User: The target is a DUF4168 domain-containing protein from Pseudomonadota: MKKQLTTALIAASLGLSSAAFAQQAGSTPGQPAPAAPTAPAEPAANFNNADLEKFAKVQGPLQEIRNEYSQKVQSTQEPEQAAQLQQEATGKMMEVVQESGLEVQTYNQIAVALQSDPELQAKVKSMMN

The starting minibinder is: SIFDNMTKKELVKAINMLLFMIIQKMIFGKFSEKTKKEAIALIREINRERAERGEILSAKELRSFAERTSIVLNKP

Backbone model:
Amino acid sequence: MKKQLTTALIAASLGLSSAAFAQQAGSTPGQPAPAAPTAPAEPAANFNNADLEKFAKVQGPLQEIRNEYSQKVQSTQEPEQAAQLQQEATGKMMEVVQESGLEVQTYNQIAVALQSDPELQAKVKSMMN
Amino acid sequence: SIFDNMTKKELVKAINMLLFMIIQKMIFGKFSEKTKKEAIALIREINRERAERGEILSAKELRSFAERTSIVLNKP
């Protein structure tokens, strides 16, 4: 596979051109506002330690990619160039996660659970060193 | 849309990659706290639906999620 083709496919699936990651090239207001009611957004996933370790291990490399591309994106004056840089960064970040052996779905679940789970935050932080 | 031609395995991969892109866009982008909370709520909604249905969503549901997320992330 897979990553550059997949990244382009995902961008198209959002109803955005590849240029639109930094800026939408014409908003598509086809859907009403998201009024997702809160069922208990349960940190219900029981993450095994191996997956949490992989998640923790990728954070350094991911942050390096974010730092590199954040400066490039902020220094560009053209929205389409900024979008291309962000797409490039996202592809590199997805590659880091995939190479770690962590499934992208699991990465996403941990990332979301961290938003509301201080115990999980502390556990992952302890594994990052 | 392109979702209409995907197998169920391809749809699962597409939603996982879409979620990854949204999470990274929230980290990269300069979004208000309100916008971030709305995007997280959408992600939690779709994850709940996937858990209830055994990880399989239809092309229609994935398209709806992508459109709703685009609205949230592209409004000031």

All structures and binding effects here are computational predictions, not experimental measurements.

Does I2→S/I71→A in the binder improve binding, or is it a liability?

Model: Neither; it is predicted to be neutral. Serine gives up the contact that binder loop residue I2 makes with target L9, which suggests that contact is dispensable. Position 71, in the binder's third helix, has no steady target contact either way. The starting design remains the current lead.

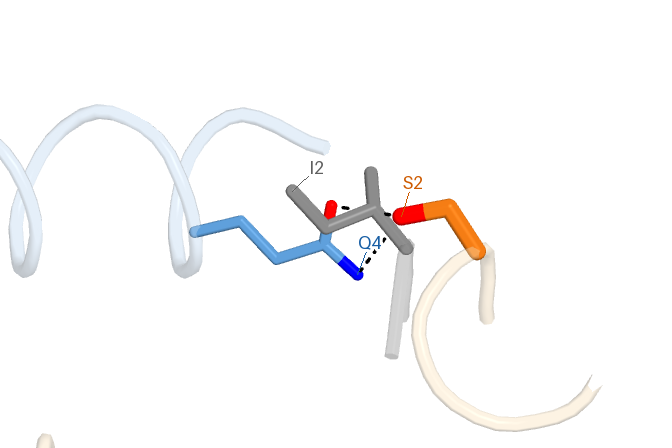
I2→S near target Q4, with the old side chain gray, the new one orange and target residues blue. Only one of the repeated predictions is pictured each time, with dashes for its possible hydrogen bonds; the description keeps to bonds found in a majority of the models.

User: Does the F28→L/E55→K variant retain less affinity than the current lead?

Model: Yes, it is predicted to retain less. Leucine, in the binder's first helix, still rests against target R66, while loop position 55 goes from no steady contact to grazing target Q105. Binder N16 loses its packing against Q105. Either the smaller side chain or the charge reversal could be responsible.

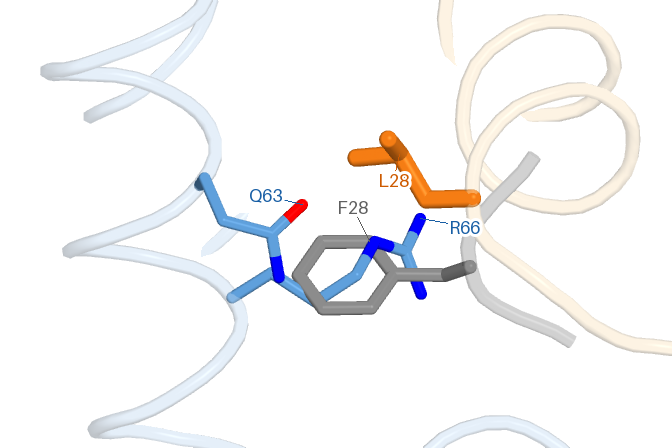
F28→L with target Q63 and R66.

User: Does K30→N/R68→S bind more tightly or more loosely?

Model: Far more loosely, by prediction. Neither binder K30, in a loop, nor R68, in the third helix, steadily touches the target beforehand, and the variant cannot be placed reliably. The contacts don't explain the loss.

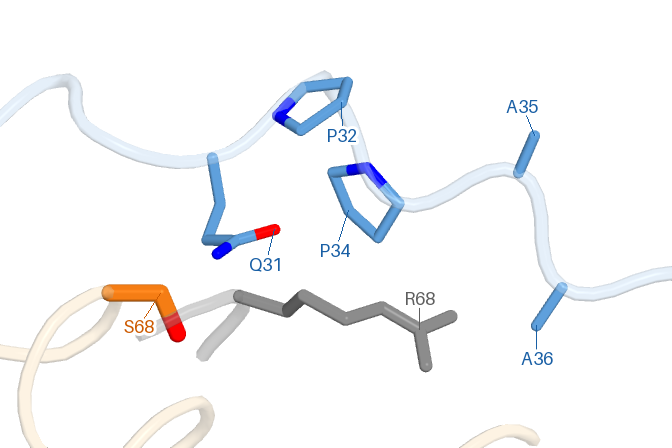
R68→S overlaid on the earlier pose, with target Q31, P32 and P34.

User: In which direction does M21→S/I23→L push binding?

Model: Nowhere; predicted binding stays put. In the binder's first helix, leucine keeps the contacts of I23 with target N108, A111 and V112, as suits a similar hydrophobic side chain. Serine only brushes target I10 and T90, where M21 packs, with no apparent net cost.

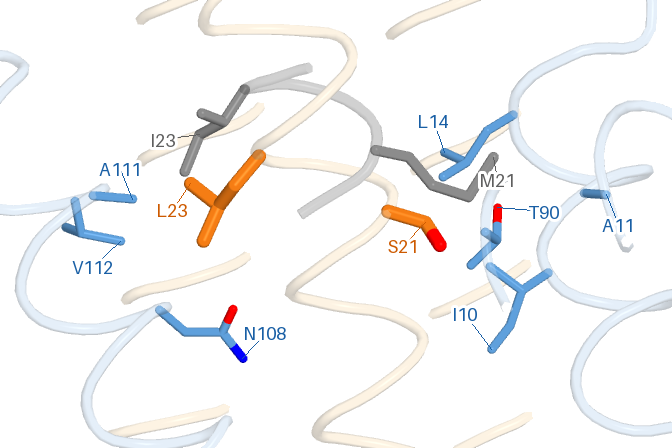
M21→S/I23→L with target I10, T90, N108, A111 and V112.

User: Which direction does binding move with L19→I?

Model: Upward, in the prediction. Both side chains lie against target N108 from the binder's first helix. Isoleucine branches closer to the backbone and may fit the shifted pose better, though the contacts show no clear cause. This variant becomes the current lead.

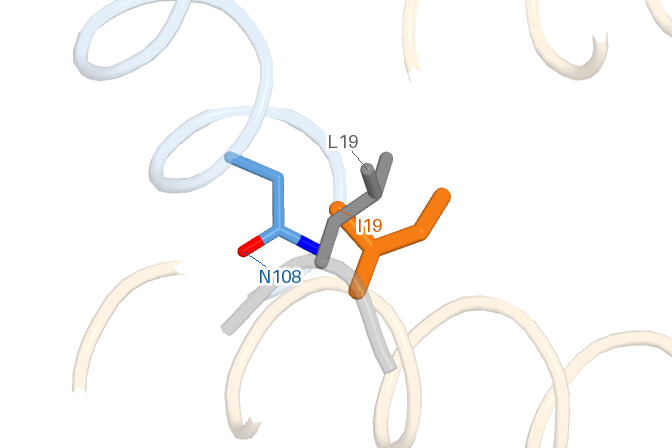
L19→I with target N108.

User: Is I27→W/V72→H worth synthesizing if my goal is tighter binding?

Model: No, it is expected to bind worse. First-helix position 27 leaves target R66 for A111, while third-helix position 72 stays out of steady contact. Binder I43 gains target V112, but binder R44 loses it, and binder E55 loses a hydrogen bond to target Q105. The bulky tryptophan may be displacing the interface.

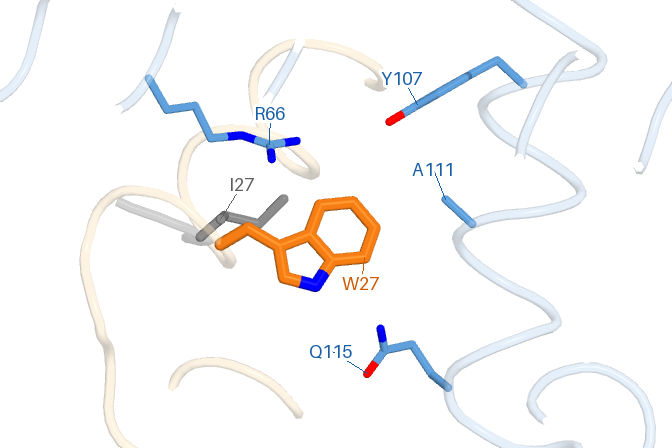
I27→W with target R66, Y107, A111 and Q115.

User: Does F20→H/N74→R improve binding, or is it a liability?

Model: It's a large predicted liability, leaving no dependable pose. Binder F20, on the first helix, nestles among target T90, M93, M94, V97, V104 and Y107, a mostly hydrophobic pocket that probably suits polar histidine poorly. Binder N74 only skims target Q24, but its mutation could contribute too.

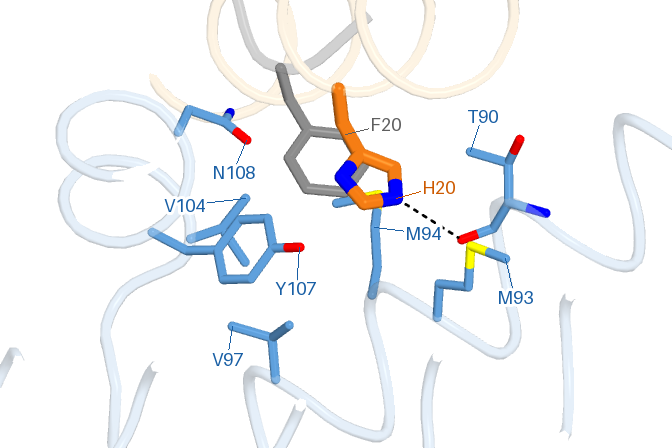
F20→H with target M93, M94, V97, V104 and Y107.

User: Does I43→W retain less affinity than the current lead?

Model: Yes, far less is predicted. Binder I43, in the second helix, just reaches target V112, and with tryptophan no reliable complex emerges. The large ring may crowd the interface or disturb the binder's own helix packing.

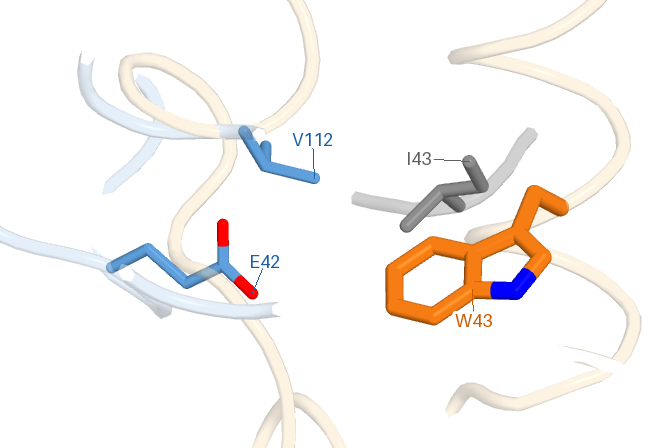
I43→W overlaid on the earlier pose, with target E42 and V112.

User: Does M26→I/F28→M bind more tightly or more loosely?

Model: More tightly, as modelled. Of these first-helix positions, 26 has no steady target contact before or after, and 28 stays against target R66. Flexible methionine may follow the arginine's long side chain better, or isoleucine may help internally. Both mutations join the current lead.

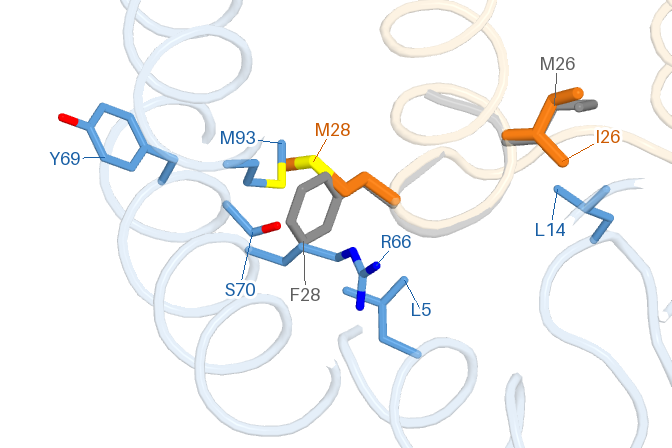
M26→I/F28→M with target R66, Y69, S70 and M93.

User: In which direction does I27→E/K30→L push binding?

Model: Upward, according to the prediction. Glutamate keeps position 27 against target R66, where its negative charge may help, although no salt bridge appears. Loop position 30 still lacks a steady contact. Binder M17 trades target M94 for L9, and binder M28 and I43 gain target Y69 and V112, respectively. Neither mutation can be credited alone, and both enter the current lead.

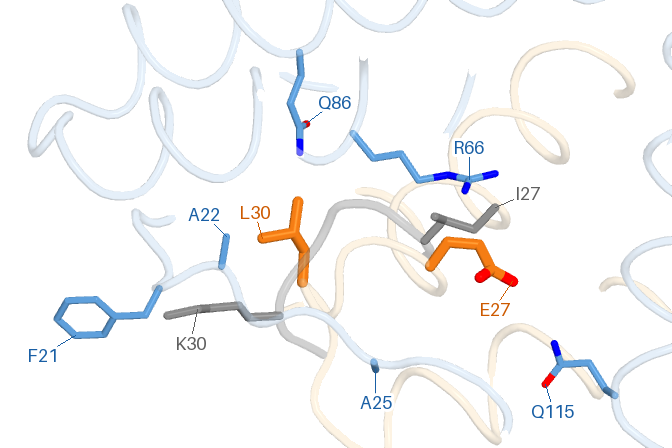
I27→E/K30→L with target R66, Q86 and Q115.

User: Which direction does binding move with A14→L/M28→E?

Model: Nowhere; computed binding stays flat. First-helix position 14 goes from grazing target L9 to resting on A8. Binder E28 forms a salt bridge with target R66 but gives up Y69. Binder E27 also loses R66, and binder Q24 loses its hydrogen bond to target Y107, so gains and losses may cancel.

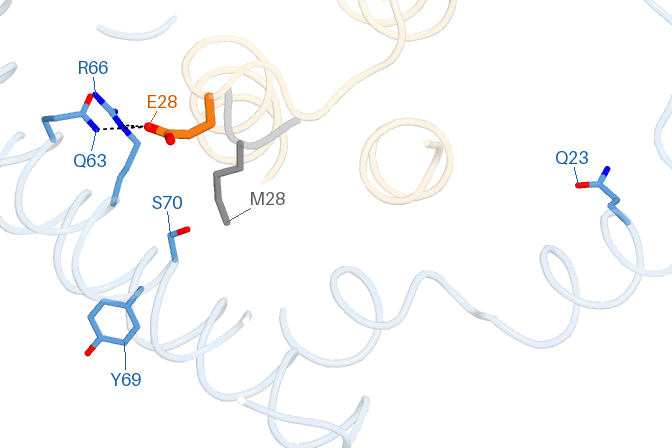
M28→E with target R66, Y69 and S70.

User: Is E55→G/I56→G worth synthesizing for tighter binding?

Model: Probably not; predicted binding looks unchanged. These binder loop positions make no lasting target contact in either version, which may be why flexible glycines are tolerated.

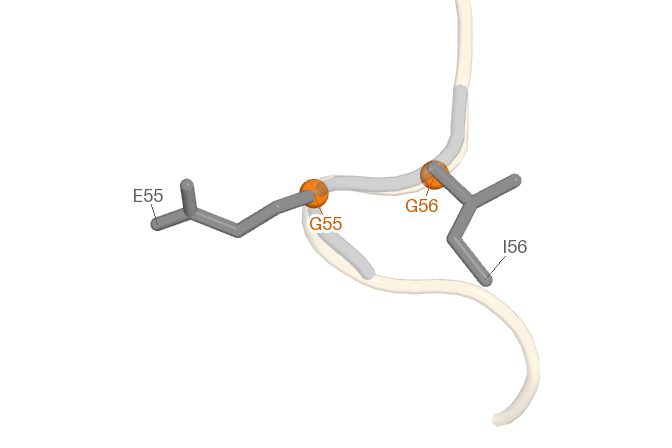
E55→G/I56→G, with no target residue close enough to draw.

User: Does I40→T/N74→I improve binding, or is it a liability?

Model: It's a severe liability in the prediction, and the binder's placement becomes uncertain. Binder I40, in the second helix, leans on target Q115, and smaller, polar threonine may weaken that support. Binder N74 has no steady contact in the current lead, but its replacement could also matter.

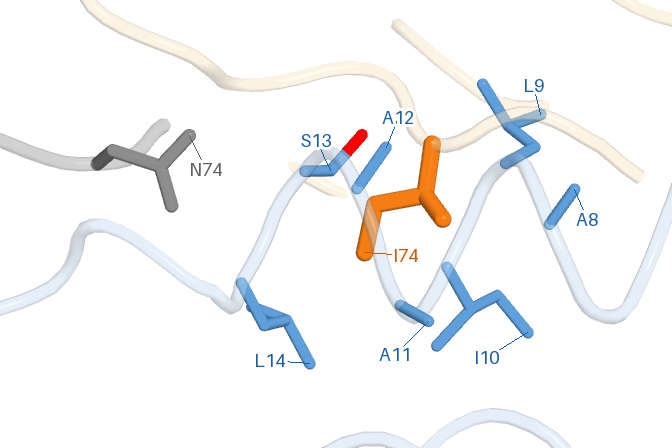
N74→I overlaid on the earlier pose, with target A8 through L14.

User: Does K25→Q/M28→Q retain less affinity than the current lead?

Model: Yes, its modelled affinity is lower. First-helix position 25 only brushes target Q86 either way. Binder Q28 keeps target R66 but loses Y69, and binder I43 and R50 lose their holds on target V112 and Q105. Unlike glutamate, glutamine offers no salt bridge that might compensate.

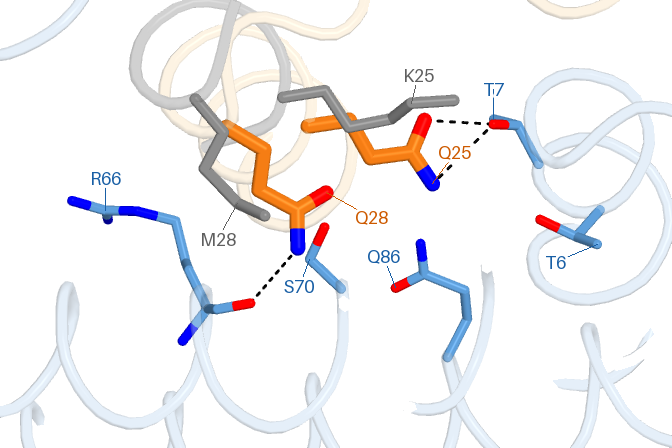
K25→Q/M28→Q with target R66, S70 and Q86.

User: Does I2→S/I23→K bind more tightly or more loosely?

Model: More loosely, by prediction, and in a different pose. Binder I23 sits against target N108 and A111, whereas lysine hardly reaches V112. Serine loses a faint contact with target A8. Since an earlier variant tolerates I2→S, the charge at a packing position is the likelier cause.

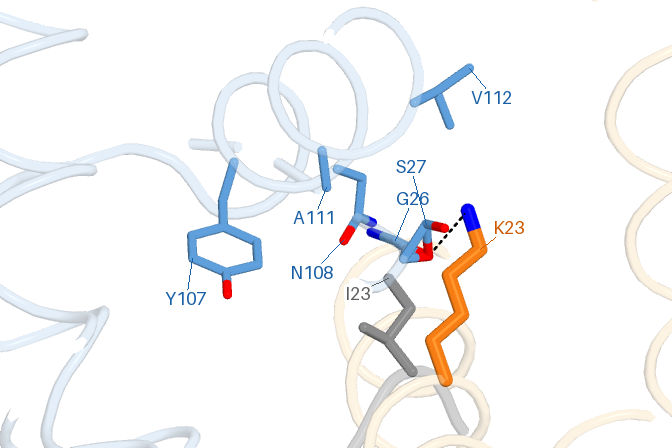
I23→K with target N108, A111 and V112.

User: In which direction does I23→Q/Q24→Y push binding?

Model: Sharply downward, as computed. Binder Q23 keeps target A111 and hydrogen-bonds to the backbone of N108. Beside it, tyrosine lies against target Q86, A89, T90 and M93, but forfeits the hydrogen bonds from binder Q24 to target R66 and Y107. The added packing may not replace those bonds, though polarity at position 23 could also hurt.

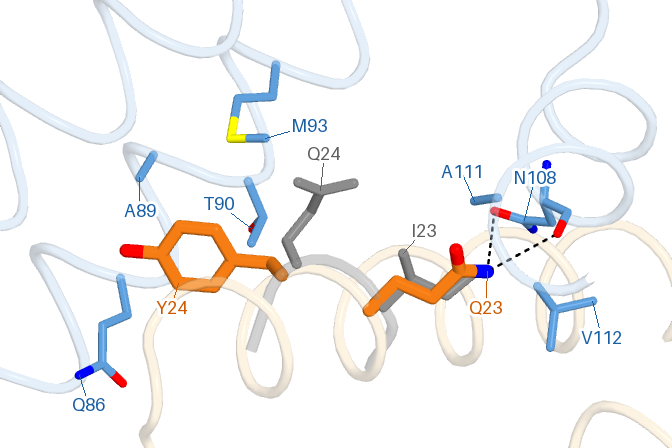
I23→Q/Q24→Y with target Q86, T90, M93, N108 and A111.

User: Which direction does binding move with G29→Y/K36→T?

Model: Far downward in the prediction, with no trustworthy pose. Binder G29 has no steady target contact, and second-helix K36 only grazes target Q115, so contacts explain little. Glycine may permit a loop conformation that tyrosine disfavors.

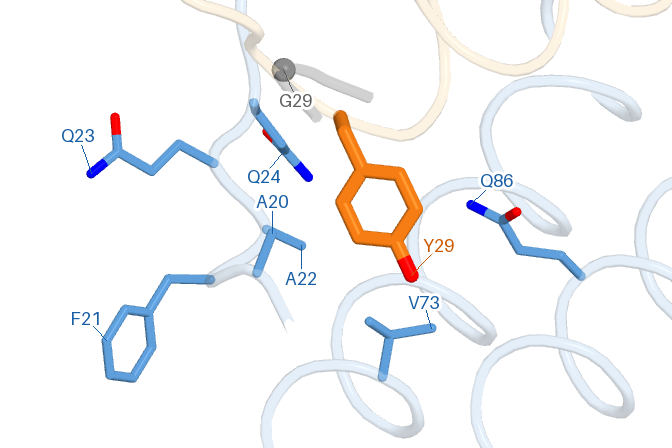
G29→Y overlaid on the earlier pose, with target F21, V73 and Q86.

User: Is I2→F/N16→D worth synthesizing for tighter binding?

Model: Probably not; binding is expected to stay about the same. Phenylalanine expands a light touch on target A8 into packing against A8, L9 and A12. On the first helix, aspartate preserves the contact with target Q105 and the backbone hydrogen bond to N108. Binder R44 gains a salt bridge to target E42, while binder R50 loses its bond to Q105.

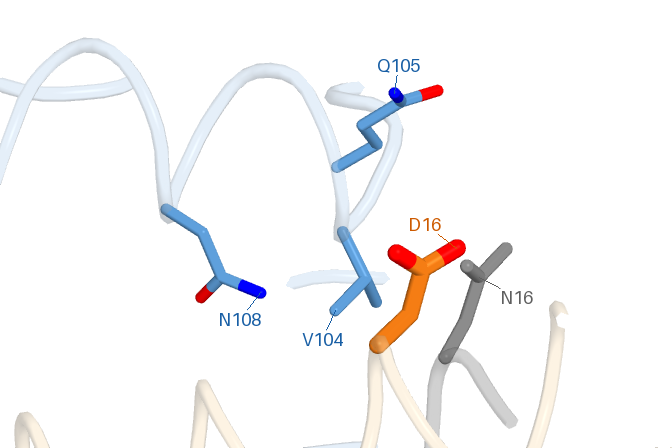
N16→D with target V104, Q105 and N108.

User: Which design comes out best overall?

Model: The one carrying L19→I/M26→I/I27→E/F28→M/K30→L, which is predicted to bind far better than the start and has a confidently modelled interface. Its sequence is: SIFDNMTKKELVKAINMLIFMIIQKIEMGLFSEKTKKEAIALIREINRERAERGEILSAKELRSFAERTSIVLNKP

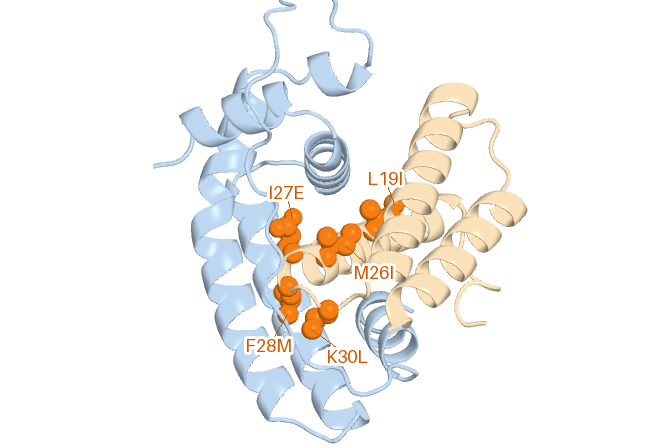
The final complex, with the target pale blue, the binder pale orange and side chains that differ from the start as orange spheres.

User: What does this target want from a binder?

Model: The predictions favor an interface built on the binder's first helix. Hydrophobic F20 fills the pocket around target M93, V97 and Y107, and binder Q24 hydrogen-bonds to target R66 and Y107. Near target N108, they favor isoleucine at binder position 19 and an aliphatic side chain at 23. Around target R66 and Y69, they favor binder E27 and M28, each seen to help only alongside another mutation. From the second helix, I40, I43 and R44 engage target V112, Q115 and S116.

Variants with polar replacements at binder positions 20, 23 or 40, tyrosine at 24, or tryptophan at 27 or 43 are disfavored, though only I43→W is tested alone. Binder positions 2 and 56 appear forgiving, but a lack of contact does not make a position safe: G29→Y/K36→T and K30→N/R68→S both bring large predicted losses.